# Changing a nanobody against a bacterial DUF4926 domain-containing protein

Target, the DUF4926 domain-containing protein: MKMFDVVASLQDLPQQQVVKGQVGTVVEELDNDHVLVEFADVNGVAYAIATIPMGQLMKLKHAPA

Starting nanobody, numbered sequentially along the chain: QVQLQESGGGLVQAGGSLRLSCAASEHLDRFIFLGWFRQAPGKEREFVAAITVPRGRGYYADSVKGRFTISRDNAKRTQYLQMSSLKPEDTAVYYCAATDRLVNLLRPENYNYWGQGTQVTVSS

The two are predicted to dock like this:
């Protein structure tokens, strides 16, 4: 996974306040196994900027609008 | 024990600038996130800014984007919050925080080290 990848959470992550299927953007690569992901609501306000193991994410094919 | 101490708070006129400092008793490399939160009377503590220690990237609440800048100086074991274009709505007690946990940086409950707070008052 790389910076600015669009990803979905594969599981509920309660400590990160992320629910399975929520979509976010990778904003930082923290180490070999973890990325920082920003999840924003419909108004673009971030509700989580969370460390997530890469194995808990699915990279999405999403063209910019 | 990790200790954090804020300084630099005070009274400033609207439109003014202020720099807050937060000195740590330990090397900053032991943390993953460093942050600032603020609390106005009668309100809950709210996120202001955070910086990741590995890459040094800053993340900001929408209400302060473009006006506040978080930074750190590893040699001085100090993080900073540069505040510009201050508004009366920025009046609050500002708390520095740090955590060594890999969690959500927006949430105050994810930070396990806190300073005592410094008052910032912005007059109109």
């Amino acid at each position: 996974m790389k910076m600015f990848d669009v990803v979905a959470s594969l599981q509920d992550l309660p400590q990160q306040q992320v629910v399975k299927g929520q979509v976010g953007t990778v904003v930082e690569e923290l180490d070999n196994d973890h990325v920082l992901v920003e999840f924003a609501d419909v108004n673009g306000v971030a509700y989580a900027i969370a460390t997530i193991p890469m194995g808990q994410l699915m990279k999405l094919k999403h063209a910019p609008a | 024990q990790v200790q954090l101490q804020e300084s630099g708070g005070g009274l400033v006129q609207a439109g003014g600038s202020l720099r807050l400092s937060c000195a740590a008793s330990e090397h900053l490399d032991r943390f993953i996130f460093l942050g600032w939160f603020r609390q106005a009377p009668g309100k809950e503590r709210e996120f202001v800014a955070a910086i990741t220690v590995p890459r040094g990237r800053g993340y900001y609440a929408d209400s302060v984007k473009g006006r506040f800048t978080i930074s750190r100086d590893n040699a001085k074991r100090t993080q900073y919050l540069q505040m510009s274009s201050l508004k009366p709505e920025d009046t609050a007690v500002y708390y520095c925080a740090a955590t060594d946990r890999l969690v959500n940086l927006l949430r105050p409950e994810n930070y396990n080290y806190w300073g005592q707070g410094t008052q910032v008052t912005v007059s109109s």

All structures and binding effects here come from computation, not from experiment.

## Round 1: N110I

With the starting nanobody as the template, what does N110I do in CDR3?

Prediction: The change is expected to hurt badly. The binder's N110 only grazes target Q15 and Q17, and with isoleucine the complex cannot be modelled reliably. A polar side chain may suit these neighboring glutamines, but such light contact does not explain so large an effect.

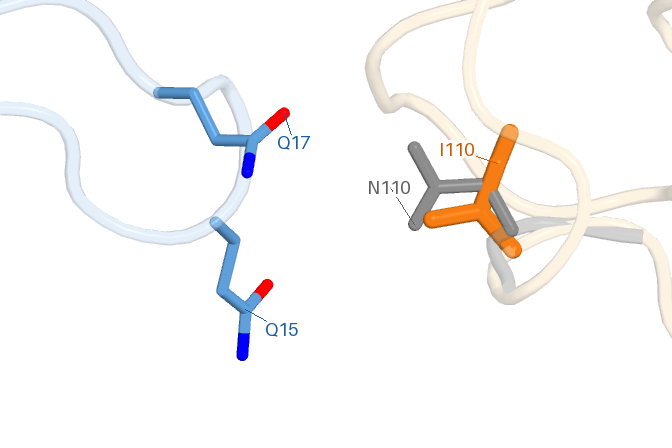
N110I near target Q15 and Q17, with the old side chain gray, the new one orange and the target's residues blue. In every panel, a dashed line is a polar contact in that particular model; the discussion ignores those that don't recur across predictions.

## Round 2: Y59W+N104W

How does the binder fare with Y59W+N104W, in CDR2 and CDR3?

Prediction: The pair is predicted to be severely damaging. The binder's Y59 rests against target V27, L36 and I49 and hydrogen-bonds to E28. Its N104 lies against target Q16 and A48, hydrogen-bonding to Q17 and the backbones of Q16 and I49. With both tryptophans, no dependable binding arrangement emerges, and neither change can be blamed separately.

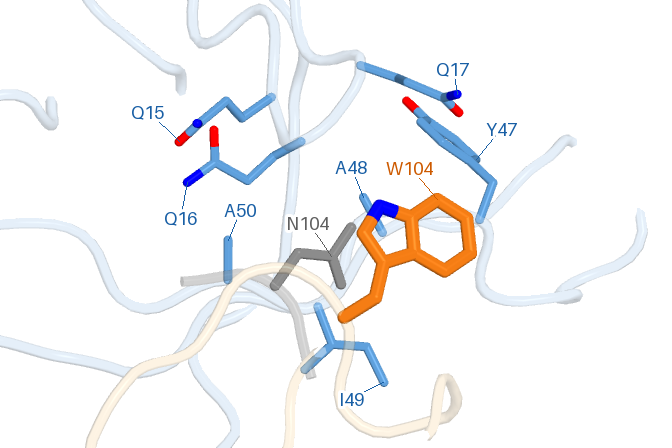
N104W beside target Q16, Q17, A48 and I49.

## Round 3: L28I

What follows from L28I in CDR1?

Prediction: It should be tolerated, with about the same outcome as the template. Neither side chain keeps in contact with the target, and both are similarly sized and hydrophobic. The template keeps L28.

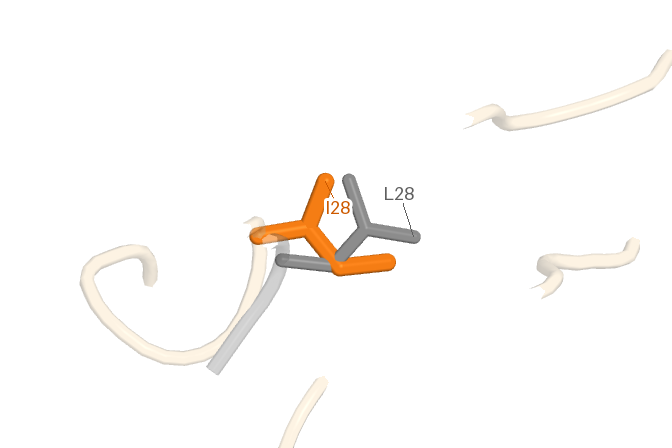
L28I, with no target residue close enough to be drawn.

## Round 4: Y59P

What is the effect of Y59P in CDR2?

Prediction: Proline is expected to hurt. It still touches target I49, but gives up tyrosine's contacts with V27 and L36 and its hydrogen bond to E28. Tyrosine probably fits because its ring covers a hydrophobic patch while its hydroxyl can pair with the adjacent acid.

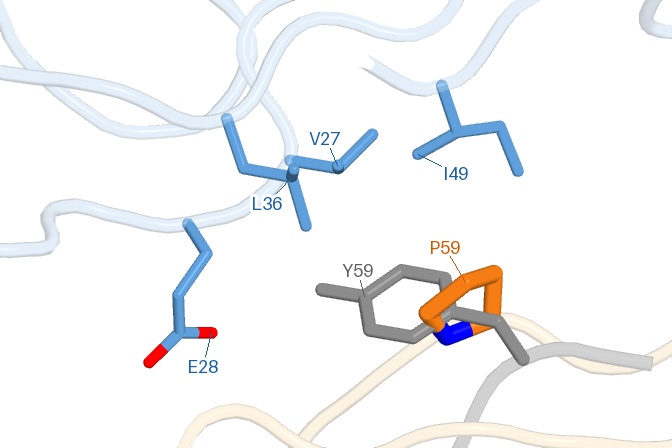
Y59P among target V27, E28, L36 and I49.

## Round 5: L105I

How does L105I in CDR3 compare with the template?

Prediction: The change is predicted to be tolerated, bringing no clear gain. Isoleucine loses leucine's contact with target L36, but stays against I49 and preserves the backbone-to-backbone hydrogen bond with it. That hold on the target strand may matter more than the exact side-chain shape. L105 stays.

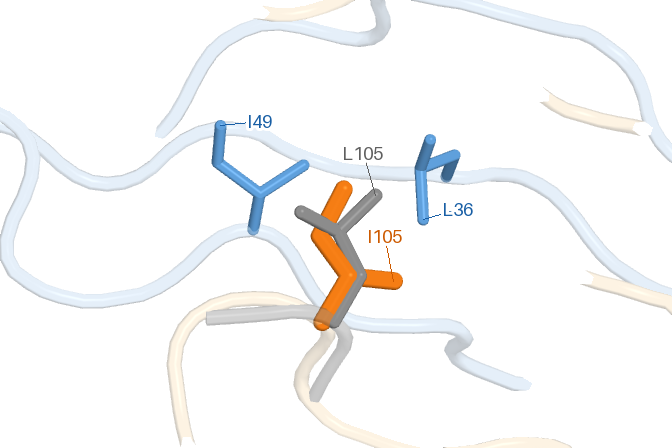
L105I next to target L36 and I49.

## Round 6: Y59W+L102E

What happens with Y59W+L102E, in CDR2 and CDR3?

Prediction: Together they are expected to hurt. The binder's W59 still covers target V27, L36 and I49, but lacks the hydrogen bond to E28. Where L102 leaned on target H34 and T51, E102 hydrogen-bonds to H34 and, through its own backbone, to T51. The binder's L105 also loses touch with target L36. The new bonds apparently do not offset the losses, though neither change is isolated.

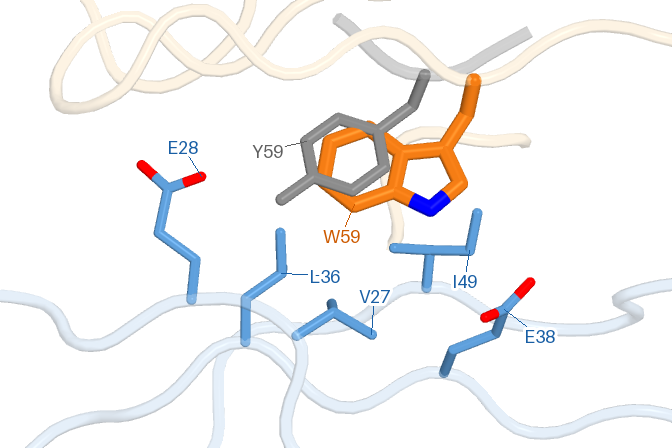
Y59W near target V27, E28, L36 and I49.

## Round 7: N104P

What does the CDR3 change N104P do?

Prediction: A very damaging effect is predicted, with no trustworthy model of the complex. Proline has no side-chain amide to bond with target Q17 or the backbones of Q16 and I49. It may also distort the loop just where the binder's V103 and L105 pair with the target strand.

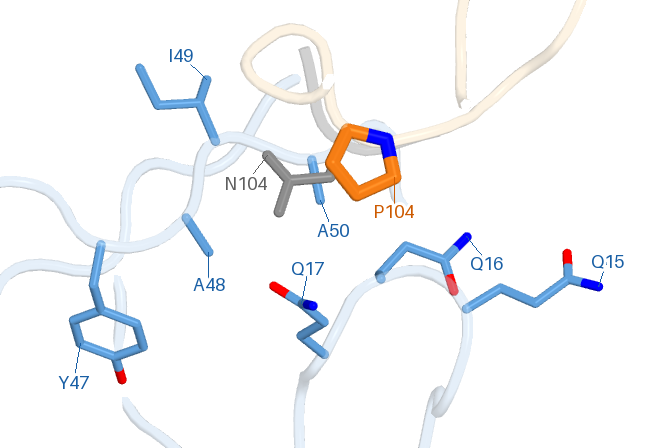
N104P beside target Q16, Q17, A48 and I49.

## Round 8: Y59N+L106F

How does Y59N+L106F, in CDR2 and CDR3, affect the design?

Prediction: This combination should hurt greatly, leaving the binder's placement uncertain. Y59N removes the ring that covers target V27, L36 and I49. L106F enlarges a side chain that lies along target A46, Y47, A48 and I49. Lost packing, crowding or both could be responsible.

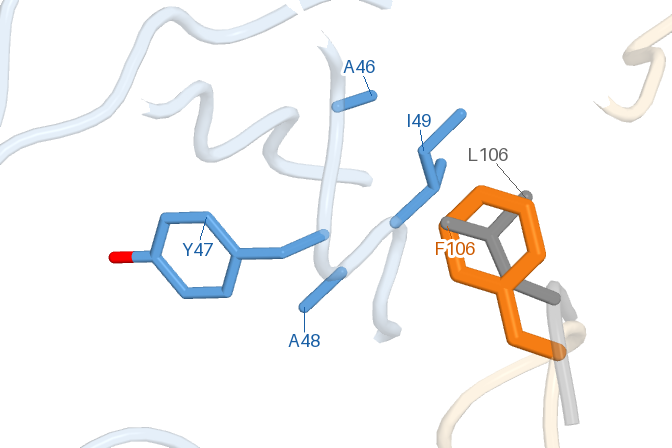
L106F alongside target A46, Y47, A48 and I49.

## Round 9: N104I

What is the result of N104I in CDR3?

Prediction: Isoleucine is predicted to be highly damaging, and the complex has no reliable modelled arrangement. Although close to asparagine in size, its side chain cannot hydrogen-bond to target Q17 or the nearby backbone. This suggests that the pocket needs polar groups as well as a fitting volume.

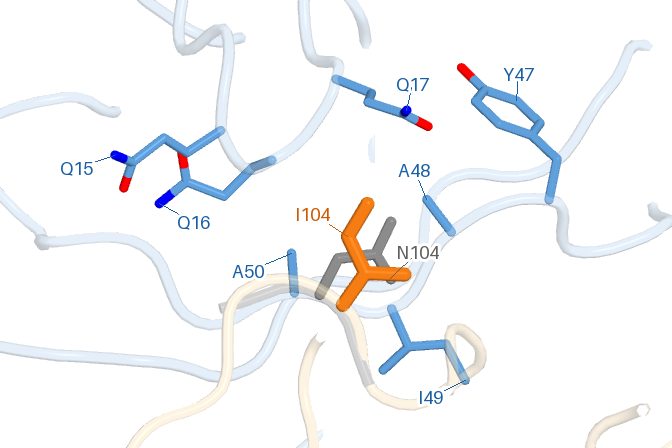
N104I near target Q16, Q17, A48 and I49.

## Round 10: Y59R+N104W

What comes of Y59R+N104W, in CDR2 and CDR3?

Prediction: The pair is expected to hurt severely, and no credible bound structure results. Arginine could in principle pair with target E28, but it replaces the ring over V27, L36 and I49. Tryptophan puts bulk where a small amide bonded to the target. N104W is shared with round 2, which makes it a suspect, but it is not tested alone.

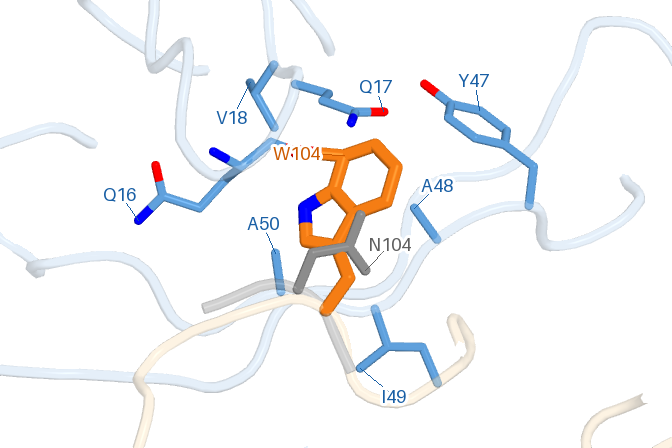
N104W close to target Q16, Q17, Y47 and I49.

## Round 11: R57W+R107G

How does the design respond to R57W+R107G, in CDR2 and CDR3?

Prediction: These changes are predicted to be damaging. The binder's R57 lies against target E28, whereas W57 contacts M3 instead. G107 loses arginine's contact with target Q17, although the binder's E109 gains a hydrogen bond to that glutamine. Removing a positive charge near E28 is a plausible cost, but it cannot be separated from the glycine's effect.

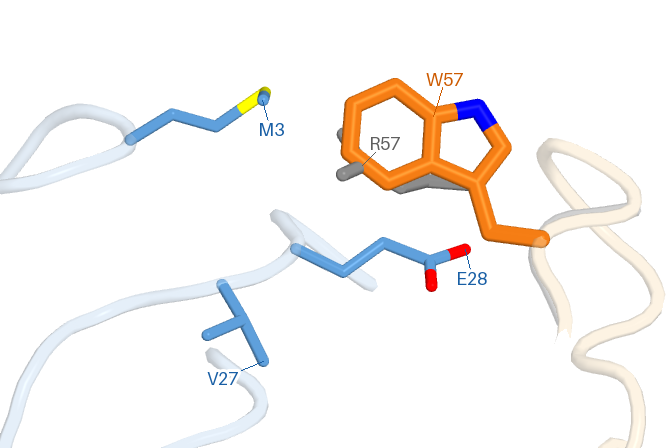
R57W near target M3, V27 and E28.

## Round 12: N104S

What does N104S do in CDR3?

Prediction: Serine is expected to hurt, though less than proline or isoleucine. It keeps the hydrogen bond to the target's I49 backbone and touches A50, but loses the links to Q16, Q17 and A48. Asparagine seems to have both the polarity and the reach to bridge the strand and the glutamines.

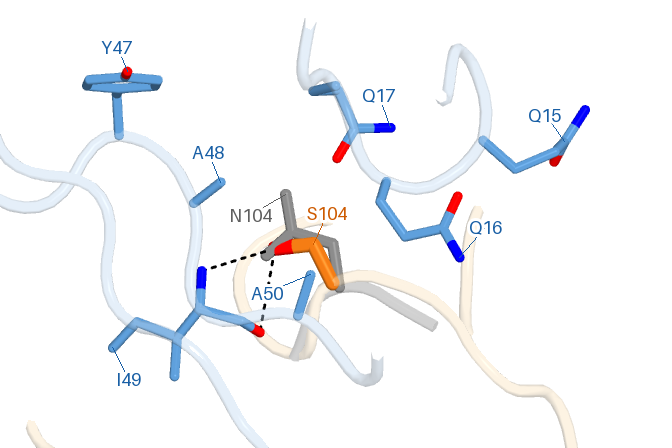
N104S among target Q16, Q17, I49 and A50.

## Round 13: L102N

What is the effect of L102N in CDR3?

Prediction: The change is predicted to be advantageous. Leucine contacts target H34 and T51, while asparagine contacts only T51 in this model, so the contacts do not explain the gain. A neutral amide may simply suit these polar neighbors better. L102N joins the template.

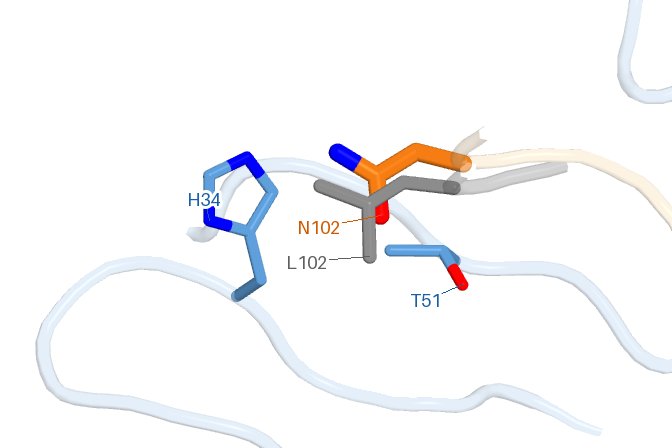
L102N beside target H34 and T51.

## Round 14: R57K

On the template carrying L102N, how does R57K in CDR2 fare?

Prediction: Lysine is expected to be tolerated, leaving the outcome about level. The binder's R57 here hydrogen-bonds to the backbone of target V27 and rests against E28. K57 keeps that bond and the positive charge, but not the E28 contact. Either basic residue appears to serve, and the template retains R57 at this stage.

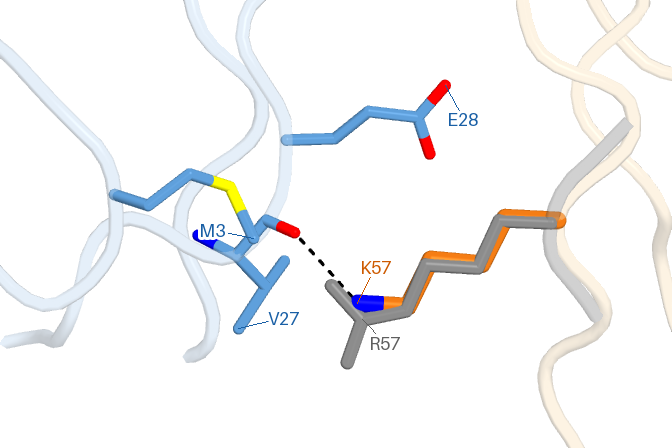
R57K near target M3, V27 and E28.

## Round 15: F33Y

What follows from F33Y in CDR1?

Prediction: Tyrosine is expected to help. The ring stays against target L36, and the added hydroxyl hydrogen-bonds to the side chain and backbone of T51. The binder's I32 also comes into contact with T51, while its N104 loses the bond to the target's Q16 backbone. The gain probably comes from adding hydrogen bonds while preserving the ring's packing. F33Y is carried forward.

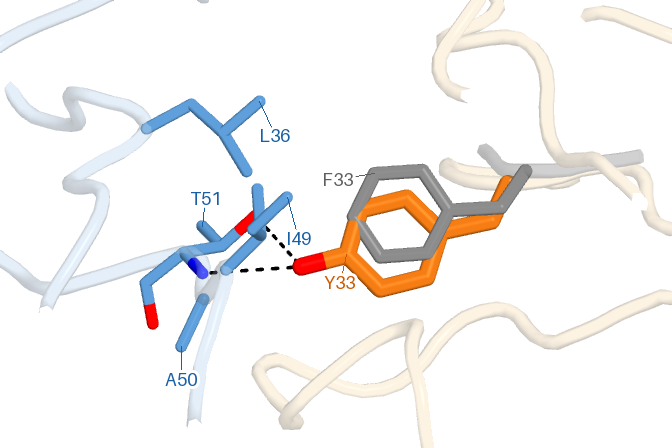
F33Y beside target L36, I49, A50 and T51.

## Round 16: R55H+R57K

On the template with F33Y+L102N, what does R55H+R57K do in CDR2?

Prediction: The pair is predicted to be advantageous. The binder's H55 stays against target E28 and hydrogen-bonds to it, in place of arginine's bond to the E29 backbone. K57, like R57, touches target E28 and bonds to the V27 backbone. The level result of round 14 hints that histidine supplies the gain, but that template differed and R55H is not tested alone. Both changes enter the template.

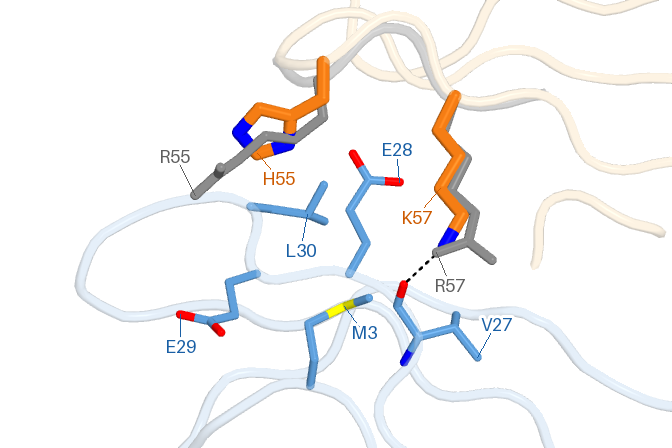
R55H+R57K near target V27, E28, E29 and L30.

## Round 17: T52R+H55W

How does T52R+H55W in CDR2 compare with this template?

Prediction: It should be strongly damaging. The binder's T52 and H55 both hydrogen-bond to target E28. R52 keeps threonine's contact with target L30 but bonds to T51 instead, and W55 only brushes E28.

Elsewhere, the binder's I32, Y33 and P54 lose their packing against target T51, L36 and L30, respectively. Its N102 gains a bond to the T51 backbone, and its N104 settles against Q17. The larger side chains probably disrupt the fit around E28, though their separate shares are unknown.

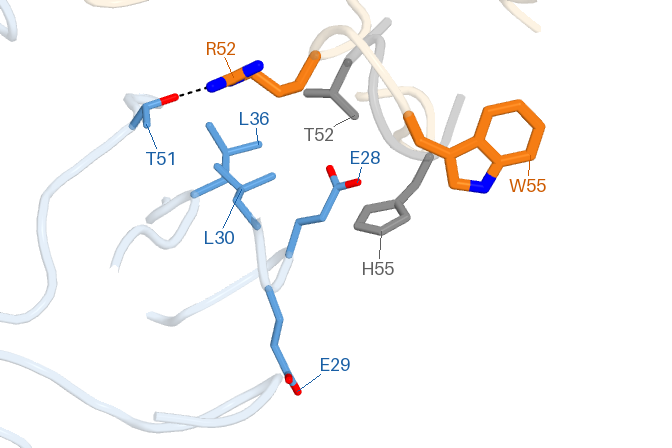
T52R+H55W near target E28, L30, L36 and T51.

## Round 18: I32W+N110L

What happens with I32W+N110L, in CDR1 and CDR3?

Prediction: The combination is expected to hurt. The binder's W32 touches target T51, as isoleucine does. N110 hydrogen-bonds to target Q17 in this template, while L110 only skims Q15 and Q17. The binder's H55 gains contacts with target L30 and D31, including a hydrogen bond to D31, but its T52 loses E28 and its Y33 loses L36. The result fits a polar preference at position 110, although the tryptophan could also be responsible.

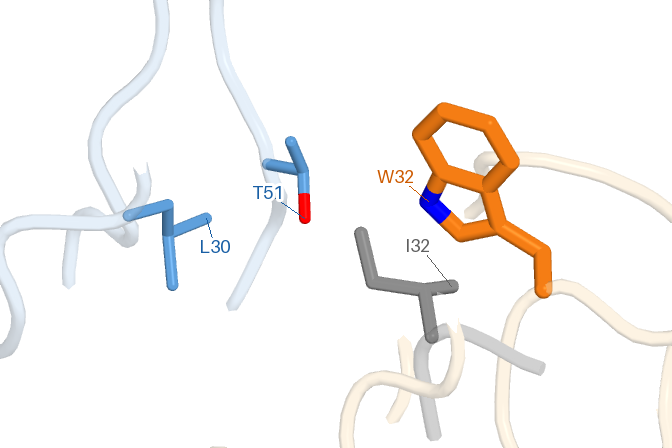
I32W near target L30 and T51.

## The resulting design

The best design is the template from round 16, carrying F33Y+R55H+R57K+L102N. It is predicted to be highly advantageous relative to the start, and its interface is modelled with confidence.

Final nanobody: QVQLQESGGGLVQAGGSLRLSCAASEHLDRFIYLGWFRQAPGKEREFVAAITVPHGKGYYADSVKGRFTISRDNAKRTQYLQMSSLKPEDTAVYYCAATDRNVNLLRPENYNYWGQGTQVTVSS

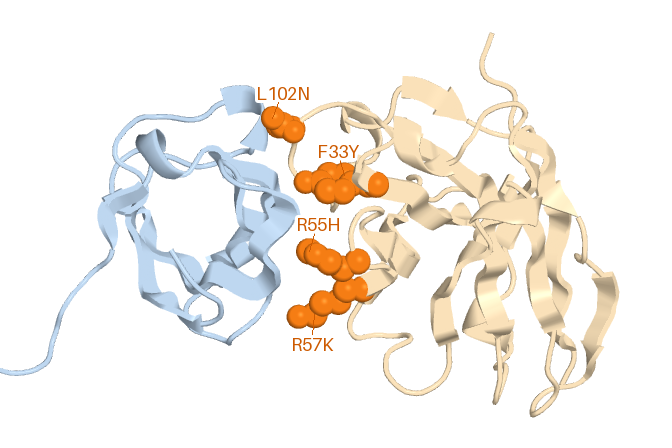
The whole final complex, with the target pale blue, the binder pale orange and the side chains that differ from the start as orange spheres.

## What this target wants from a binder

The predictions favor a CDR3 that lies along the target strand from Y47 to T51. Asparagine is preferred at binder position 104, where in the final model it bonds to target Q17 and the Y47 and I49 backbones. Leucine or isoleucine serves at 105, with its backbone paired to target I49, and L106 adds hydrophobic contact. Asparagine beats leucine at 102 and, in the final model, bonds to target H34. The binder's R107 and N110 attend to target Q17.

Around target E28, the predictions favor hydrogen bonds from the binder's T52, H55 and Y59, with a basic residue at 57. Tyrosines at binder positions 33 and 59 suit the borders of the hydrophobic patch around target L36, each pairing ring contact with hydrogen bonding.

The predictions argue against replacing the binder's N104 or Y59 and against hydrophobic residues at 110. Bulky replacements at 32, 52, 55, 57 and 106 also call for caution, although each is tested only alongside another change.